Researcher: The target is a DUF4325 domain-containing protein from an unclassified Pseudoalteromonas, possibly just one domain of it.

Target sequence: MIKLNLKDFSKSPFGRYKSDSKYSAEVFRDTILIPALLSNEHVELDLNGLDVELGSSFLEETFGGLVRSNKFSSTELTTRLTLVSDDSYDVKRIEKYITNASKSHQGFAAKMNR

Starting minibinder: SSSVSAAEKAAREARLERMFAPLFPMLRELIQRVAENGEDPEAAMNFLSAMEEEFEDDKDDMSEETQERFLAQLQEEKERLQRAREAN

A model of the two together, with the target as the first chain:
């Protein structure tokens, strides 16, 4: 297990793509979160300690983007990724974004990691 | 949406205000670099566009009054960026 703290990436993450911000979802997802998931069976991601509330664009691109990457299934993420947050609304949105991305992704030849 | 309580709506709106508030100084710093040096106007434009996109994603969790206030702030920054680009 590895523990990641989002605040170590940025206390004010924002935006979807690296062109939007150095502290965007694409940057966090591709340089930190995906590598951690590829190198560890379990990742604990702590969302606390930020200076801002997390926006829908950042959360959807980060976590929906995990599914859209074709590297992880939504089912696999339920056992391999643990969210630590004092704000249940963030967790509910993240779970929804992962689920929604799985449904929207049905047109790809996505593989389950099994 | 009709199942969301007034207290929960207010809490969601307060979250959005806390999320957007620091973004405006960050955008203003990018615009200042454009104004002073012509530095990286594309970065400022992209950051502003990302804020507009976030607003569109979140506006249903805002009152009309808050929506109007954020739109006015975004428009003000857009005009600042335009002037900064014209000065270089």
């Amino acid at each position: 297990m590895i523990k990641l703290n989002l605040k170590d990436f940025s206390k004010s993450p924002f935006g979807r793509y690296k062109s939007d911000s150095k502290y965007s979802a694409e940057v966090f997802r591709d340089t930190i979160l995906i590598p951690a998931l590829l190198s560890n069976e379990h990742v604990e991601l702590d969302l606390n300690g930020l200076d801002v509330e997390l926006g829908s664009s950042f959360l959807e691109e980060t976590f929906g983007g995990l599914v859209r990457s074709n590297k992880f299934s939504s089912t696999e993420l339920t056992t391999r990724l643990t969210l630590v947050s004092d704000d249940s609304y963030d967790v509910k949105r993240i779970e929804k974004y992962i689920t929604n991305a799985s449904k929207s992704h049905q047109g790809f030849a996505a593989k389950m990691n099994r | 949406s009709s199942s969301v309580s007034a207290a929960e709506k207010a809490a969601r709106e307060a979250r959005l205000e806390r999320m957007f508030a620091p973004l405006f100084p960050m955008l203003r710093e990018l615009i200042q670099r454009v104004a002073e040096n012509g530095e990286d106007p594309e970065a400022a434009m992209n950051f502003l566009s990302a804020m507009e996109e976030e607003f569109e994603d979140d506006k249903d969790d805002m009152s009309e009054e808050t929506q109007e206030r954020f739109l006015a702030q975004l428009q003000e920054e857009k005009e600042r960026l335009q002037r900064a680009r014209e000065a270089n």

Modeller: All structures and binding effects discussed here come from computational prediction, not from laboratory measurement.

Researcher: What does S3N+R12I do to the binder?

Modeller: Predicted affinity falls. In the binder's first helix, Arg12 lies against the target's Tyr89, whereas the shorter, branched isoleucine only grazes that ring. Binder Arg15 also gains a salt bridge to target Asp90 but comes near the like-charged Arg93. Position 3, in a loop, has no lasting contact either way, so position 12 is the likelier cause. The starting design remains the template.

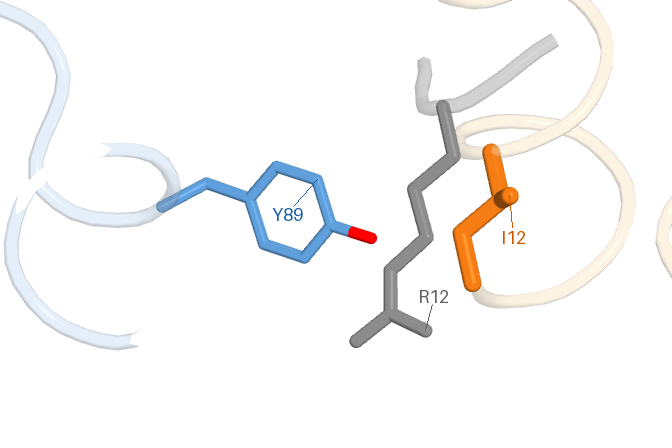
R12I beside target Tyr89, with the old side chain in gray, the new one in orange and target residues in blue. Each close-up shows one of several predicted models, with close polar atoms joined by dashes; only those that persist from model to model count as bonds in the text.

Researcher: And R12N+R15N, both in the first helix?

Modeller: Predicted affinity falls sharply, and the variant has no reliable docked position. In the template, both arginines rest on the target's Tyr89, and Arg15 also lies against target Glu53 and forms a salt bridge with Asp87. Short, neutral asparagines probably lack the reach and charge for this acidic patch, though their separate effects are unknown.

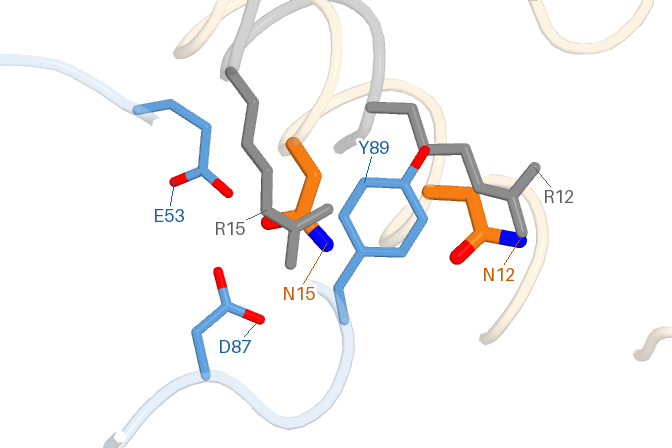
R12N+R15N near target Glu53, Asp87 and Tyr89.

Researcher: What about E53R, in the binder's second helix?

Modeller: It is predicted to boost binding greatly. The binder's Glu53 sits near the target's Asp20, one negative charge beside another. Arginine turns that pairing into a salt bridge and also leans on target Tyr17, which plausibly explains the gain, even though binder Asp57 loses its hydrogen bond to target Ser57. This variant becomes the template.

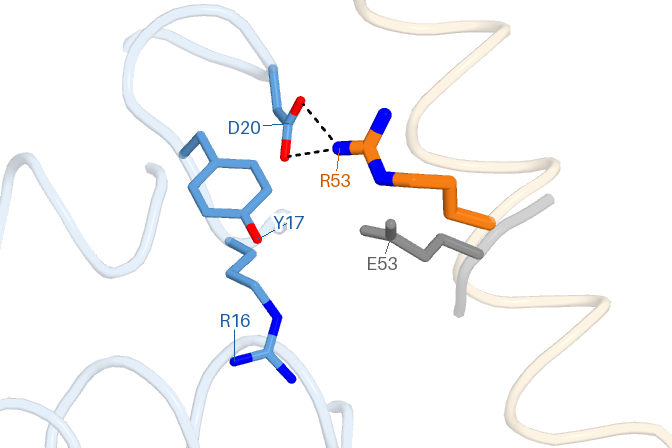
E53R with target Arg16, Tyr17 and Asp20.

Researcher: How does R18Y+N46F compare with that?

Modeller: The predicted effect is strongly negative. In the binder's first helix, Tyr18 lies against the target's Val52 and Glu53, but cannot make Arg18's salt bridge to that glutamate. In the second helix, Phe46 touches target Ser19, as asparagine does. Binder Phe47 also loses contact with target Ser21, and binder Glu54 loses a hydrogen bond to target Ser56. The missing charge pair is a reasonable suspect, but neither mutation appears alone.

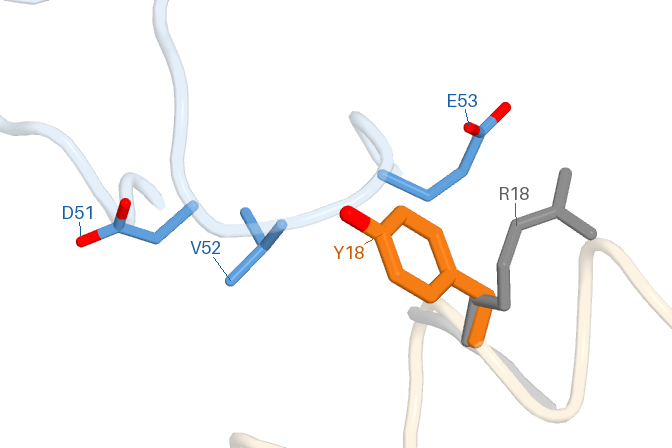
R18Y next to target Asp51, Val52 and Glu53.

Researcher: What happens with R15Y+F47I?

Modeller: This pair is predicted to diminish binding severely, leaving no dependable model of the complex. In the template, binder Arg15 forms salt bridges with the target's Glu53, Asp87 and Asp90, which neutral tyrosine cannot do. Binder Phe47, in the second helix, rests against target Phe14 and Ser21, and isoleucine offers a smaller, differently shaped surface. Either loss could matter.

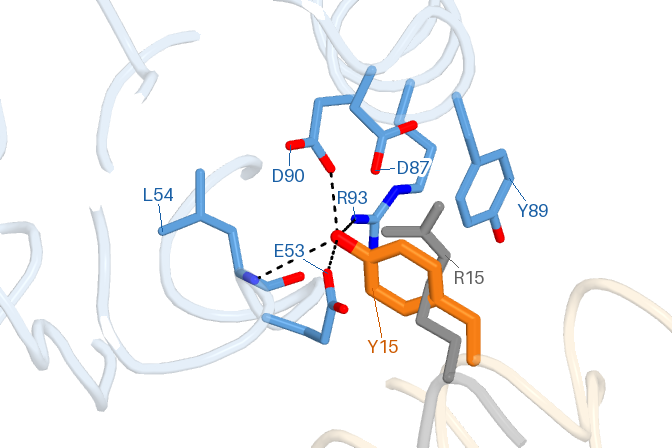
R15Y among target Glu53, Asp87, Tyr89, Asp90 and Arg93.

Researcher: And P22V+L71R?

Modeller: Predicted affinity rises. Binder position 22 touches the target's Val52 as either proline or valine, and position 71, in the third helix, has no persistent target contact. Binder Arg12 does regain its contact with target Tyr89. Valine restores a backbone hydrogen-bond donor that proline lacks, so it may steady the first helix, but the contacts cannot say which mutation helps. Both enter the template.

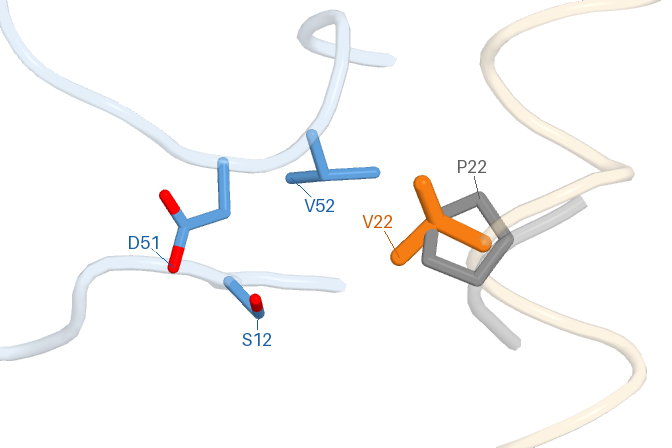
P22V with target Ser12, Asp51 and Val52.

Researcher: What comes of L23F+A50M?

Modeller: Predicted affinity drops steeply. Binder Leu23, in the first helix, and Ala50, in the second, both touch the target's Phe14. Phe23 keeps that contact, but Met50 lies against target Gly15 and Asp20 instead. The binder's Met51 and Glu54 lose Phe14 too, and its Met26 leaves target Ser12. A new hydrogen bond from binder Asp61 to target Tyr89 does not compensate. The added bulk seems to crowd the space around Phe14.

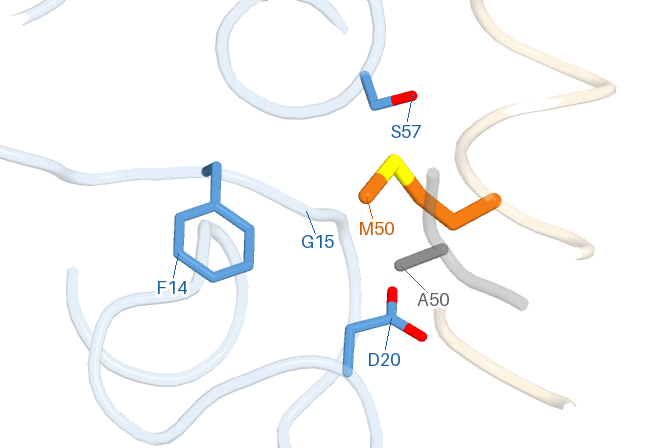
A50M with target Phe14, Gly15, Asp20 and Ser57.

Researcher: What is the result for S5T?

Modeller: Predicted affinity is essentially unchanged. This loop position near the binder's N-terminus has no sustained contact with the target, and threonine adds only a methyl group to serine. The template keeps Ser5.

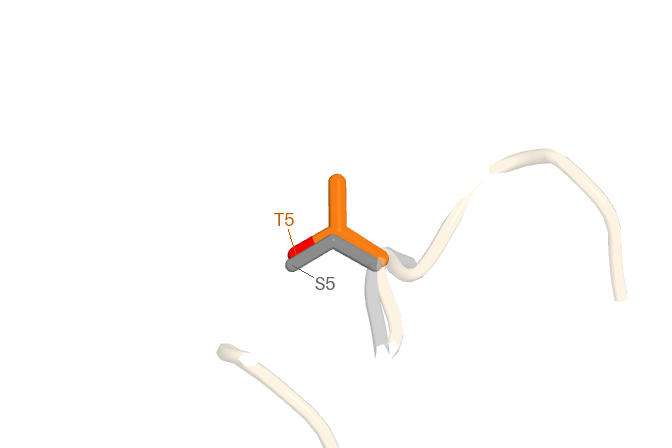
S5T, with no target residue close enough to be drawn.

Researcher: And F47L?

Modeller: The predicted effect is negative. The binder's Leu47 still touches target Phe14, and binder Asn46 picks up a contact with target Asp20. Leucine preserves the hydrophobic character, so the decline suggests that the broad, flat ring of phenylalanine makes a better partner for Phe14.

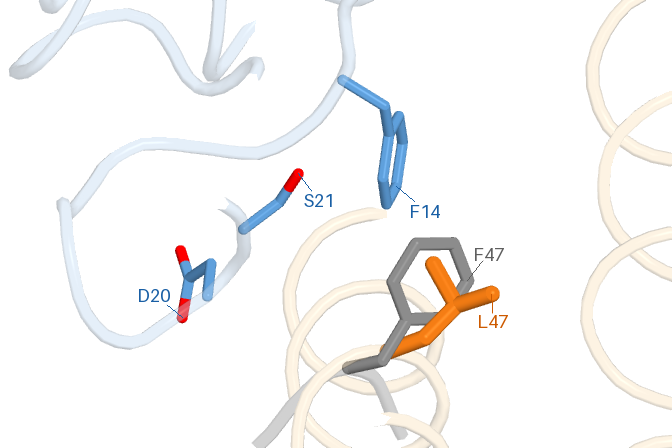
F47L near target Phe14, Asp20 and Ser21.

Researcher: How does L23A+R53L fare?

Modeller: It is predicted to diminish binding substantially. Binder Leu53 makes no stable contact, giving up arginine's salt bridge to target Asp20 and its contact with Tyr17. Ala23 still reaches target Phe14, with less surface to offer. Binder Met19 now meets Phe14, but Ala50 loses it, and Met26 loses target Ser12. Both the lost charge pair and the thinner hydrophobic packing may contribute.

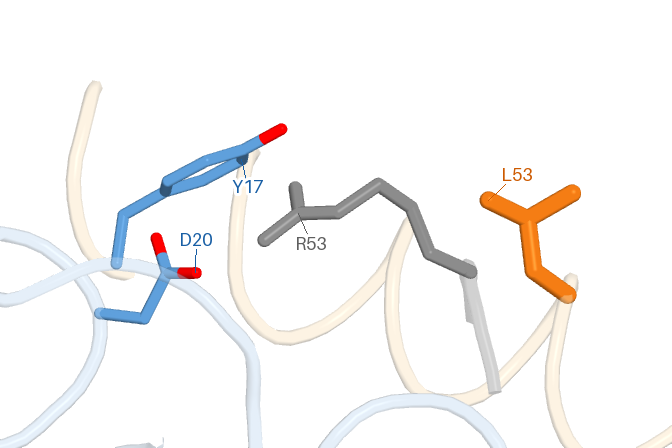
R53L beside target Tyr17 and Asp20.

Researcher: What about the neighbouring pair R53I+E54K?

Modeller: Predicted affinity falls a long way, and no trustworthy binding arrangement emerges. In the template, binder Glu54 lies against the target's Phe14 and Gly55, and hydrogen-bonds to the backbone and side chains of Ser56 and Ser57. Those serines begin a helix, where exposed backbone NH groups typically welcome a carboxylate, and lysine cannot accept their hydrogen bonds. Isoleucine at binder position 53 also removes the charge that pairs with target Asp20.

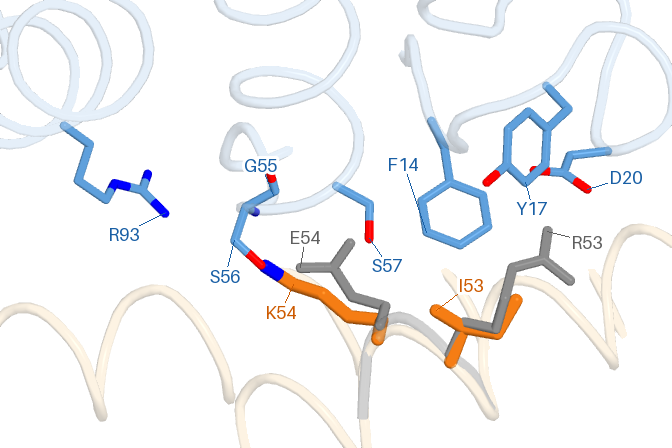
R53I+E54K laid onto the template's pose, with target Phe14, Tyr17, Asp20, Ser56 and Ser57.

Researcher: And V22T+M26I?

Modeller: The predicted effect is about neutral. Threonine, similar in shape to valine, keeps binder position 22 against the target's Val52 and adds a hydrogen bond to the backbone of Asp51. One helical turn along, Ile26 only brushes target Ser12, which methionine contacts more fully. These changes may offset each other, or both may be minor. Neither is carried forward.

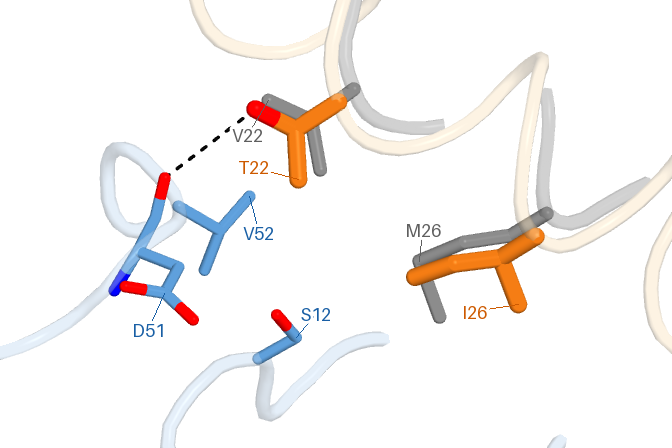
V22T+M26I with target Ser12, Asp51 and Val52.

Researcher: What does F47D do?

Modeller: Predicted affinity falls heavily. Binder Asp47 hardly reaches the target's Phe14, and a small charged group is a poor match for an aromatic ring. Binder Met26 loses target Ser12, and Glu54 loses a hydrogen bond to target Ser56. New contacts with the target's Arg16, Tyr89 and Ser56 backbone do not make up for it. With the milder decline for leucine, this suggests that position 47 needs hydrophobic bulk, preferably aromatic.

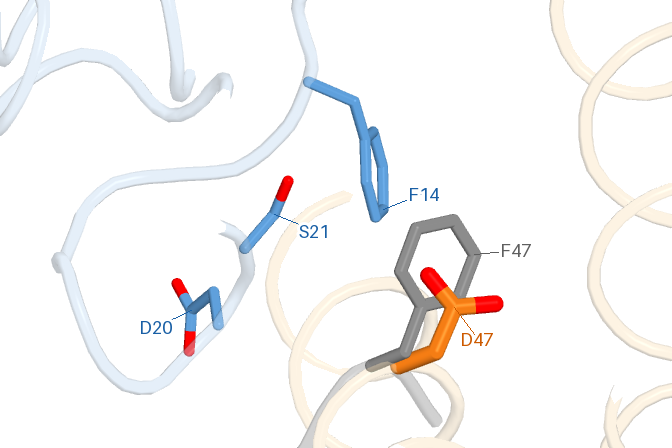
F47D near target Phe14, Asp20 and Ser21.

Researcher: What happens with R12L+E54N?

Modeller: The predicted effect is negative, and large. Binder Leu12 keeps the contact with target Tyr89 and removes a positive charge near target Lys92. Binder Asn54 still touches target Phe14 and hydrogen-bonds to Ser57, but loses Gly55 and its hydrogen bonds to Ser56. The shorter, uncharged side chain at 54 looks the likelier cause, although this pair cannot establish that.

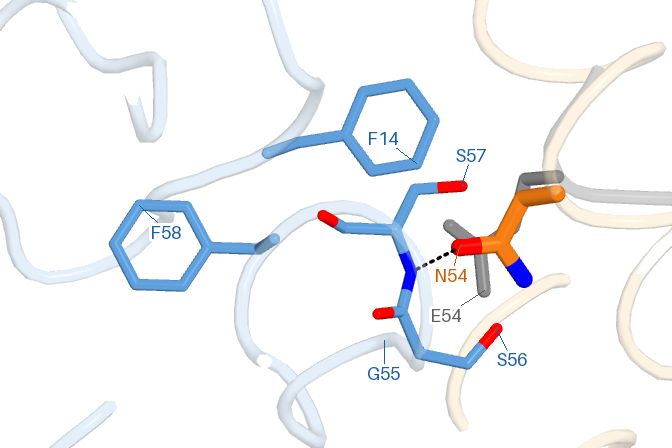
E54N with target Phe14, Gly55, Ser56 and Ser57.

Researcher: And E54T by itself?

Modeller: That single mutation is predicted to diminish binding greatly. Binder Thr54 retains only the contact with target Phe14, and the hydrogen bonds to Ser56 and Ser57 disappear. Together with the lysine and asparagine variants, this suggests that the site needs glutamate's reach and its charged hydrogen-bond acceptors.

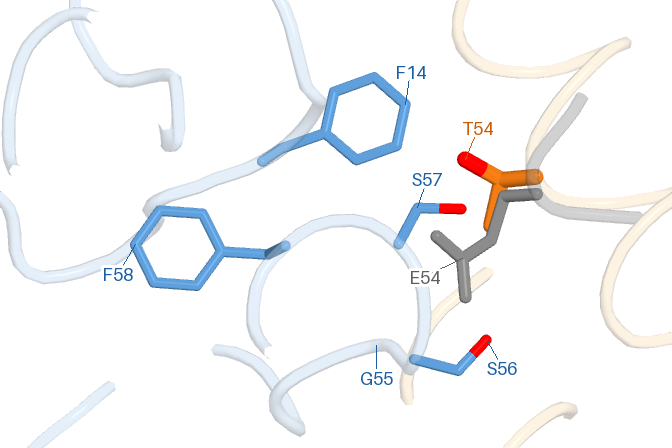
E54T with target Phe14, Gly55, Ser56 and Ser57.

Researcher: How does L23I+R53E turn out?

Modeller: Predicted affinity stays roughly level. Binder Ile23 touches the target's Val52 as well as Phe14, while binder Ala50 loses Phe14. Back as glutamate, binder position 53 gives up target Asp20 and Tyr17 and merely skims Arg16 and Ser57. Given the earlier gain from E53R, the contacts do not readily explain this. Isoleucine may compensate, or arginine may matter less in this background. The template keeps Leu23 and Arg53.

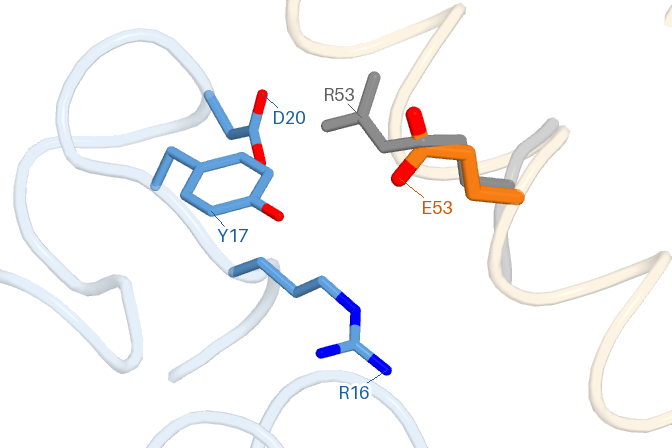
R53E with target Arg16, Tyr17 and Asp20.

Researcher: What about D57I+D58E, further along the second helix?

Modeller: The predicted effect is positive. Binder Asp58 hydrogen-bonds to the side chain of target Ser56, and the longer glutamate reaches its backbone as well, while binder Glu54 gives up its bond to that side chain. Position 57 makes only glancing contact as either residue. Glu58 may cap the target's helix more fully, and Ile57 may ease the crowding of negative charges on the binder, but their contributions cannot be separated. Both join the template.

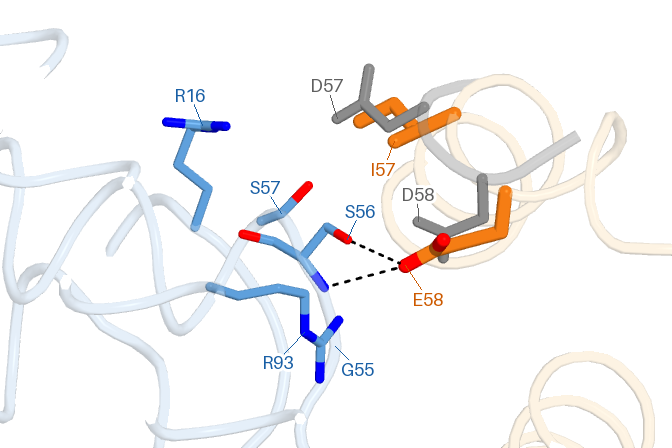
D57I+D58E with target Arg16, Gly55, Ser56, Ser57 and Arg93.

Researcher: And M26Y?

Modeller: Predicted affinity barely moves. Binder Tyr26 has no consistent target contact, so methionine's contact with target Ser12 appears dispensable, in line with the Ile26 variant. The template keeps Met26.

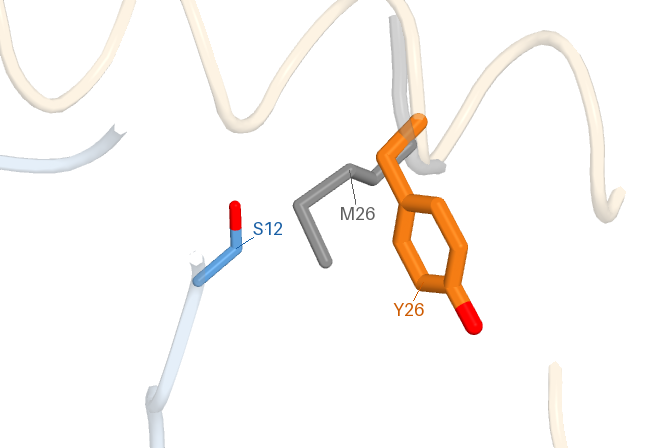
M26Y near target Ser12.

Researcher: Which design is best overall?

Modeller: The template carrying P22V+E53R+D57I+D58E+L71R. Its predicted affinity is far above that of the starting design, and its interface is modelled with confidence.

Final sequence: SSSVSAAEKAAREARLERMFAVLFPMLRELIQRVAENGEDPEAAMNFLSAMEREFEIEKDDMSEETQERFRAQLQEEKERLQRAREAN

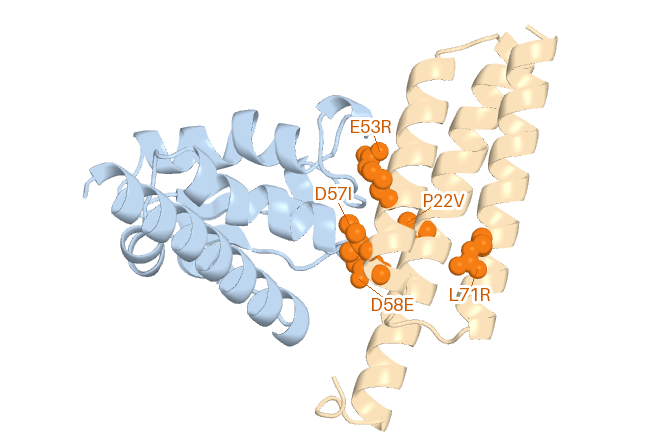
The final complex, with the target in pale blue, the binder in pale orange and side chains that differ from the start as orange spheres.

Researcher: So what does this target want from a binder?

Modeller: The predictions favor a close hydrophobic fit around the target's Phe14, supplied by binder Leu23, Phe47, Ala50 and Met51. The aromatic ring at 47 has the most direct support, since both leucine and aspartate lower predicted affinity there.

Beside that cluster, they favor glutamate at binder position 54 to accept hydrogen bonds from the target's Ser56 and Ser57. Glu58 adds to this network, although its predicted benefit is shared with Ile57.

They also favor arginines along the binder's first helix: Arg12 against target Tyr89, Arg15 among target Glu53, Asp87 and Asp90, and Arg18 paired with that same glutamate. This evidence comes only from paired mutations. Binder Arg53, facing target Asp20, brings a large predicted gain, though glutamate is tolerated there alongside Ile23. Valine or threonine at binder position 22 suits target Val52, while positions 5 and 26 seem permissive.

The predictions argue against shortening Glu54 or reversing its charge, putting a small or charged residue at 47, stripping the first helix of those arginines, and enlarging positions 23 and 50 together.